# Variants of a minibinder against a DUF503 domain-containing protein

The target was a DUF503 domain-containing protein from unclassified Acidobacteriota.

Target sequence: MIVIALLTLDIHIPHAHSLKDKRMIVRSLKDRLRAKFNVSVSEVDHQELWQRAQVSVVTVGSDESFLQKVLEEAADEAERIAPECMIQTNIEIV

Starting binder sequence: MIDSSLTREESEEILAELLREARQEIADLLERYRSRFSGEQQARLRSIAERASESVKLAGLFLVLFGRIDRAGSPDEAVDALDRLITAMQ

Backbone model:
Amino acid sequence: MIVIALLTLDIHIPHAHSLKDKRMIVRSLKDRLRAKFNVSVSEVDHQELWQRAQVSVVTVGSDESFLQKVLEEAADEAERIAPECMIQTNIEIV
Amino acid sequence: MIDSSLTREESEEILAELLREARQEIADLLERYRSRFSGEQQARLRSIAERASESVKLAGLFLVLFGRIDRAGSPDEAVDALDRLITAMQ
């Protein structure tokens, strides 16, 4: 049975001065998370706002505890990648 | 802190464009993987995709999960997982 684990990153980017600035920051975050973890990543909300982004990180497998740990590590990494941003995280098993 | 935002008209235009792009991406993805799914599974996928296409958020979630499950399980498991995610997030 496929287990779905979802990490939601609610990101505030107080220093973004345009949609282009925001998109560069978010793209860097997505690329680095994809490179380090076996996850899929996309911006799913607030695409029109300069200083907000909601990014979803999804992974699948058979072991809920393992997937939770992977996403906990991904959340910690997101905070290291973007220390100037305020990031709220939520992990859920779907 | 102060969030910057566009005018209502500009925001609506951007979101509409993003939704059109997401719908096209979903359609392209379903066509690319058509042969993996039976006719009945394809009908289920189209139904799920229609629900996901109601918003940029749901469409994005459909796309990120599909990128994971097309390699991980059986066709039925893939369709069921997409249905569970979209239903949970509606």

Every structure and binding outcome here was computed rather than measured.

## Helix contacts with the target's strands and Glu48

With Ser11Thr and Leu85Tyr, the binder's predicted association with the target seemed to hold. Thr11, in helix 1, only grazed target Glu48, as serine had. In helix 4, Tyr85 kept leucine's contact with target Val94 and reached target Ile4, which binder Ala81 no longer touched. The starting design remained the parent.

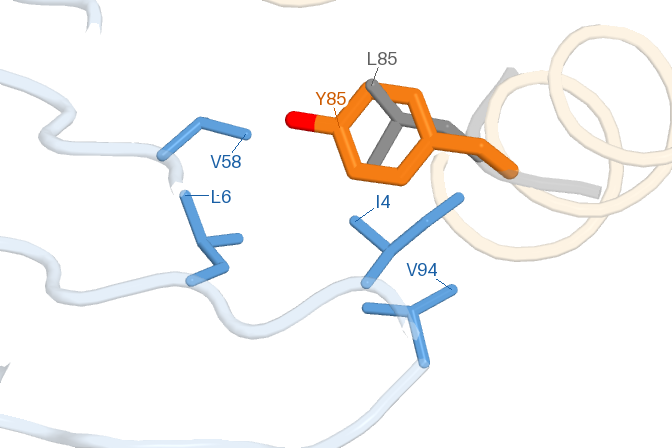
Leu85Tyr beside target Ile4, Leu6, Val58 and Val94, with the old side chain gray, the new one orange and target residues blue. These views use one predicted model apiece and draw its polar contacts as dashes; some don't hold up in repeat predictions, and the text doesn't count them.

The next candidate carried Gly60Asn, and the prediction was greatly enhanced binding. Glycine, in helix 3, had scarcely reached target Val44. Asparagine rested against that valine and hydrogen-bonded to the backbone of target Glu43, while binder Ile69 gained contact with target Ile2. A small polar side chain probably filled unused space beside the strand. This candidate became the parent.

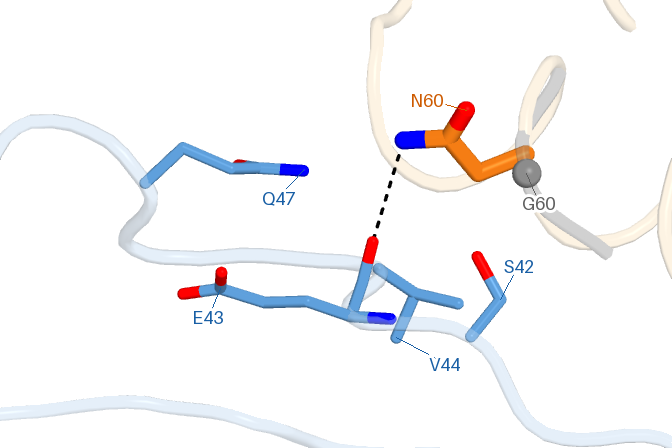
Gly60Asn with target Ser42, Glu43, Val44 and Gln47.

The computed effect of Ile14Gln on binding was unfavorable. Both side chains lay against target Glu48, and the only contact lost was a distant one, between binder Arg68 and target Asn38. Helix 1 may prefer a nonpolar residue here, but the contacts did not clearly explain the decline. Ile14 was retained.

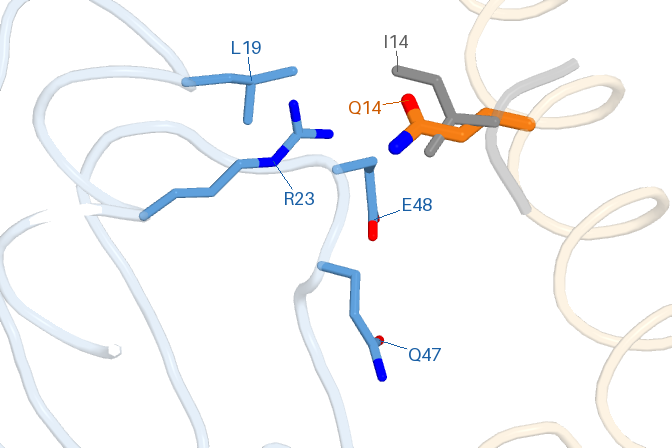
Ile14Gln with target Leu19, Arg23, Gln47 and Glu48.

## Helices 3 and 4 along the strands and the target's N-terminus

Carrying Lys57Met and Leu85Met, the binder was impaired in predicted binding relative to the parent. Met57 stayed against target Val44 and Asp45 and gained a backbone-to-backbone hydrogen bond with Val44, but lacked lysine's bond to target Gln54. Met85 extended from target Val94 to Ile4 and Leu6. Elsewhere, binder Arg68 lost its packing against target Asn38, and binder Glu77 its hydrogen bond to the target Met1 backbone. The extra nonpolar contact apparently did not compensate, although neither swap could be blamed alone. Both were dropped.

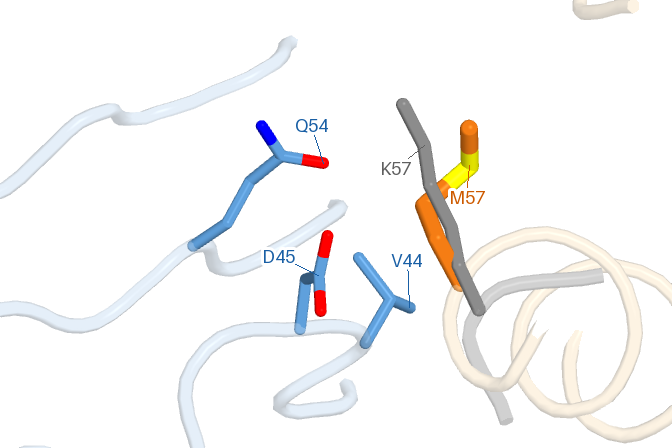
Lys57Met with target Val44, Asp45 and Gln54.

With Arg84Leu, the modelled association deteriorated sharply. Arginine had reached from helix 4 to hydrogen-bond with the backbone of target Ile2. Leucine, whose side chain cannot form such a bond, leaned on target Val94 instead, and the bond from binder Glu77 to target Met1 also disappeared. The swap probably released an anchor on the target's N-terminus, and it was not kept.

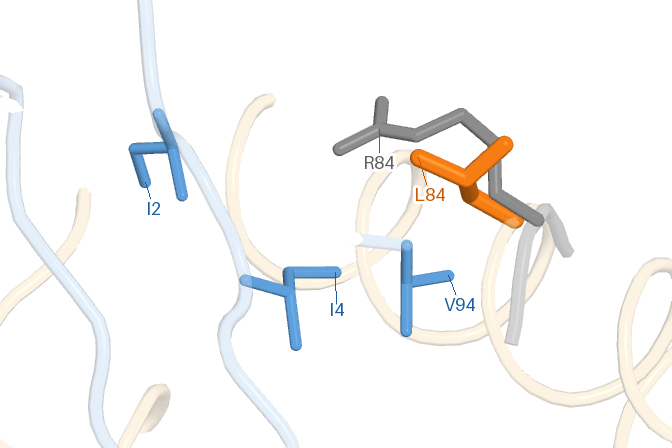
Arg84Leu with target Ile2, Ile4 and Val94.

Lys57Tyr and Val64Ser were tried together and were predicted to do little to binding. Tyr57 still touched target Val44 but lost the Asp45 contact and the Gln54 hydrogen bond. Further along helix 3, valine's packing against target Ser40, Val41 and Ser42 gave way to a bond from the Ser64 backbone to Ser40. Binder Arg68 also settled against Ser40, while binder Ser5 left target Trp50. Gains and losses may have cancelled, and the parent stood.

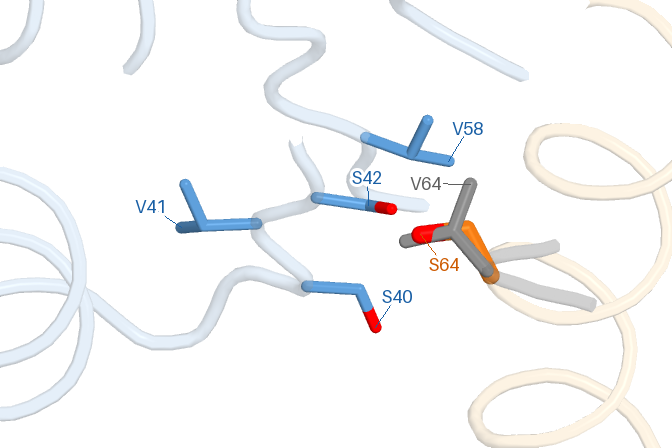
Val64Ser with target Ser40, Val41, Ser42 and Val58.

For Arg68Thr with Met89Val, the predicted effect was unfavorable. Arg68, in helix 3, had hydrogen-bonded to target Asn38, Ser40 and the Val39 backbone, whereas the short threonine only lay against target Val58 and Val60. In helix 4, Val89 lost methionine's contact with target Leu6. Binder Val64 and Arg71 gained contacts, but binder Ile69 and Glu77 no longer packed against target Ile2. Reduced reach at either swapped position could have caused the decline, and the pair was discarded.

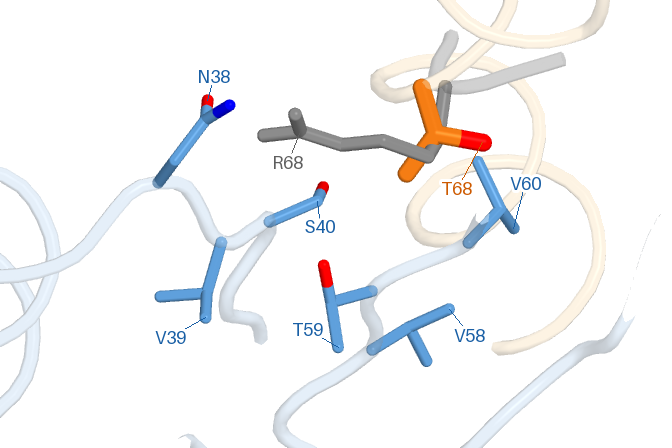
Arg68Thr with target Asn38 to Ser40 and Val58 to Val60.

Carrying Val64Ala and Arg68Gln, the binder improved on the parent in predicted binding. Ala64 bonded through its backbone to target Ser40 and touched target Val58. Gln68 gave up arginine's bonds to target Asn38 and Val39 but kept the one to Ser40, and lay against Val39, Thr59 and Val60. Binder Arg71 took over at target Asn38 and binder Leu65 reached Val58, although binder Ile69 and Glu77 lost links to the target's N-terminus. The smaller pair may have seated helix 3 more snugly while preserving polar contact. Their effects were not separated, and both entered the parent.

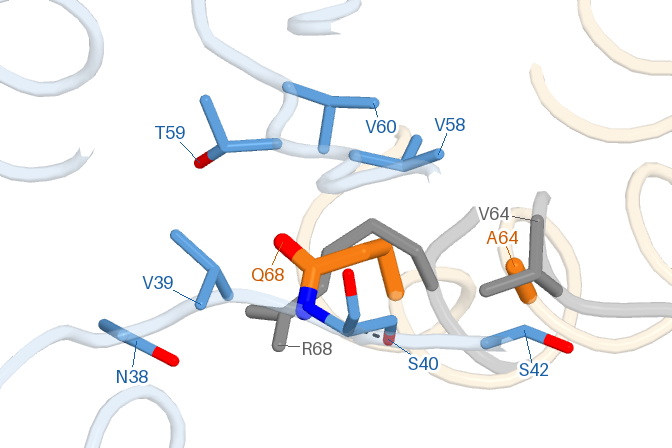
Arg68Gln and Val64Ala with target Asn38 to Ser40, Ser42 and Val58 to Val60.

## The binder's termini and loops

With Ser5Met and Ala88Met, the predicted association appeared to hold. Met5, in the binder's N-terminal loop, touched target Trp50 as serine had. Met88 lay against target Glu92 and Val94, where alanine had only brushed the valine. However, binder Leu85 lost target Val94 and binder Arg84 lost target Ile4, suggesting that packing was merely redistributed. The parent was kept.

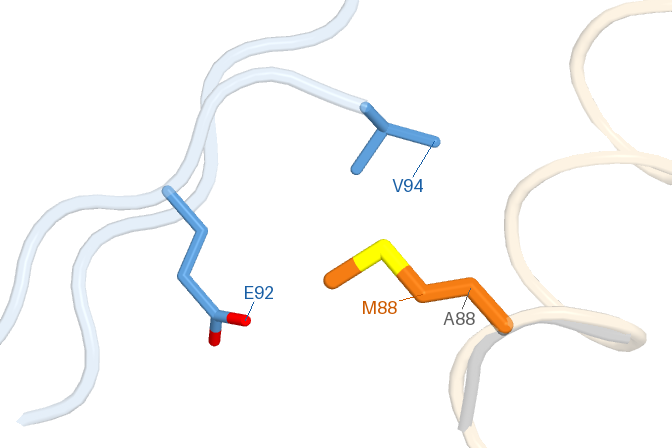
Ala88Met with target Glu92 and Val94.

Another candidate combined Asp3Leu and Ser5Glu, and the prediction was essentially unaltered binding. Asp3 had touched target Gln51, whereas Leu3 only skimmed target Trp50. Glu5 lost serine's contact with that tryptophan and found no stable replacement. These loop contacts probably contributed little, and neither swap was adopted.

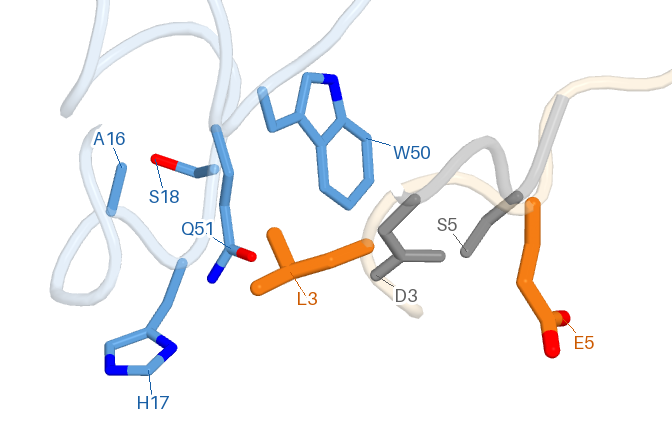
Asp3Leu and Ser5Glu with target Ala16, His17, Ser18, Trp50 and Gln51, the old binder overlaid on the new pose.

The computed effect of Ile2Ser in the binder was negligible. Neither side chain made lasting contact with the target in this comparison, which probably explains the indifference to polarity. The parent stood.

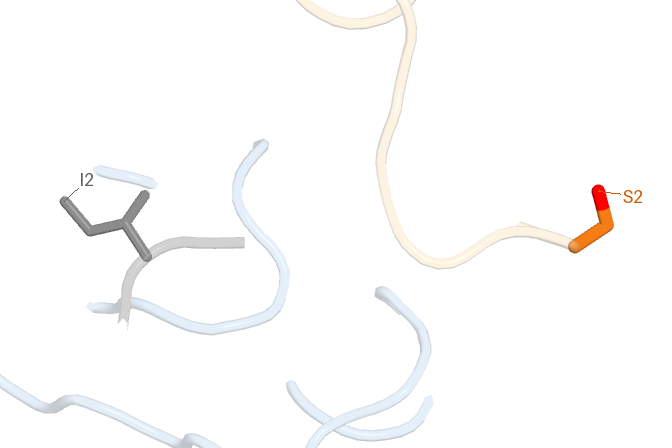
Ile2Ser, with the old binder overlaid on the new pose and no target residue near enough to draw.

Carrying Ala72Lys, the binder was about unchanged in predicted binding. Alanine, in the loop after helix 3, had sat just within reach of target Ile2 and Val60. Lysine lay against Val60, and binder Gln68 and Ile69 gained contacts, but binder Arg71 left target Asn38 and binder Asn60 left target Val44. The exchange appeared even, and the swap was not kept.

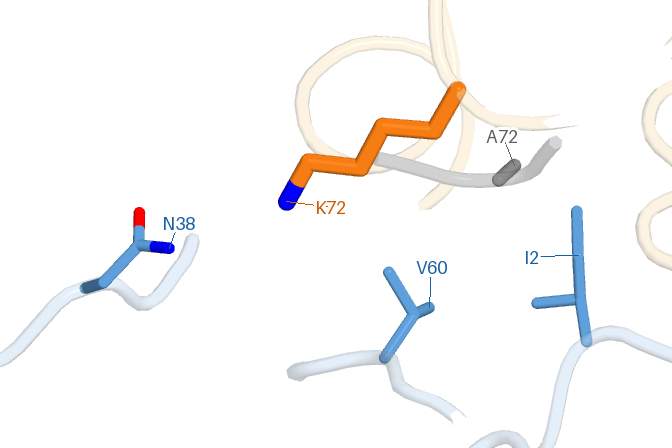
Ala72Lys with target Ile2, Asn38 and Val60.

With Ser11Arg and Ala72Phe, the modelled association again held steady. Arg11 made fuller contact with target Glu48 than serine had, Phe72 covered target Ile2 and Val60, and binder Arg71 also reached Val60. An opposite charge and added hydrophobic surface might have been expected to help, so the contacts left this outcome unexplained. The parent was retained.

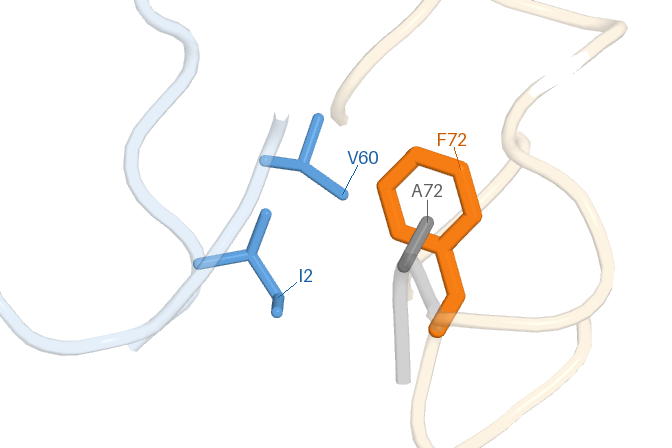
Ala72Phe with target Ile2 and Val60.

## Helices 1 and 4 near target Gln47 and Ile2

Leu18Ala was paired with Ala78Phe, and the prediction was enhanced binding. In helix 1, Ala18 kept leucine's contact with target Gln47, while position 78, in helix 4, had no consistent target partner before or after. Binder Ile14 gained target Leu19. Binder Gln68 traded target Val39 for Val58 and a hydrogen bond to the Val60 backbone, and binder Arg84 lost its packing against target Ile4. The benefit may have come indirectly from a shift in seating, and could not be assigned to either swap. This candidate became the parent.

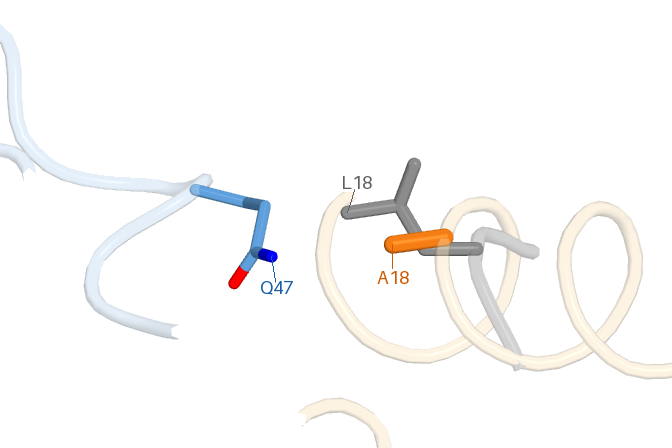
Leu18Ala with target Gln47.

The predicted effect of Ala81Tyr was strongly unfavorable. Alanine, in helix 4, had nestled against target Ile2 and Ile4. Tyrosine kept both contacts and hydrogen-bonded to the Ile2 backbone, but binder Arg84 lost its own bond there. The bond from binder Glu77 to target Met1, present again in this parent, also broke. Arg84Leu had removed the same bonds, suggesting that the bulky ring displaced an anchor it could not replace. Ala81 was retained.

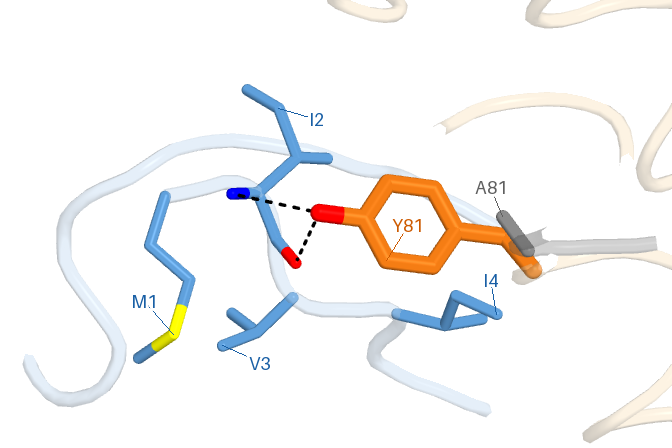
Ala81Tyr with target Met1, Ile2, Val3 and Ile4.

Carrying Ala18Thr, the binder roughly matched the parent in predicted binding. Threonine touched target Gln47 as alanine had, so the site appeared to accept either small side chain. Ala18 was kept.

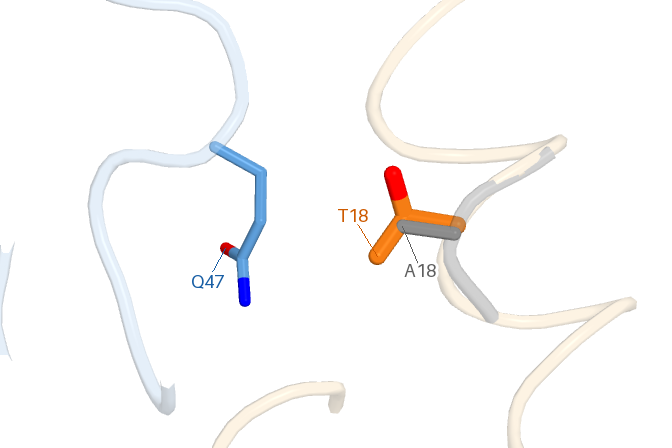
Ala18Thr with target Gln47.

## The interface as a whole

The best design carried Leu18Ala, Gly60Asn, Val64Ala, Arg68Gln and Ala78Phe. It was predicted to bind far better than the start, with a confidently modelled interface.

Final binder sequence: MIDSSLTREESEEILAEALREARQEIADLLERYRSRFSGEQQARLRSIAERASESVKLANLFLALFGQIDRAGSPDEFVDALDRLITAMQ

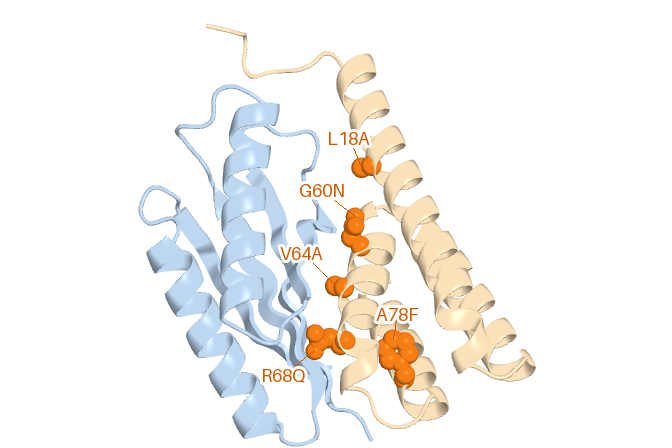
The final complex, with the target pale blue, the binder pale orange and side chains that differ from the start as orange spheres.

The predictions favored a helix 3 that combined hydrogen bonds with nonpolar packing along the target's strands. The clearest preference was for asparagine over glycine at binder position 60, which in the final model touched target Val44 and bonded to Ser42. Alanine at 64 and glutamine at 68 were favored as a pair, both bonding to target Ser40. Binder Lys57 and Leu61 covered target Val44, and binder Leu65 met target Ile4 and Val58.

In helix 4, the predictions favored arginine at 84, bonded to the target backbone at Ile2 and Val94, beside a small residue at 81. In helix 1, they favored isoleucine over glutamine at 14, against target Leu19 and Glu48, and a small residue at 18 in company with Phe78. Added bulk at binder positions 11, 72 and 88 brought no evident gain.

The predictions weighed most heavily against leucine at 84 and tyrosine at 81, which both disrupted hydrogen bonds to the target's N-terminal backbone. They also disfavored Lys57Met with Leu85Met, and Arg68Thr with Met89Val.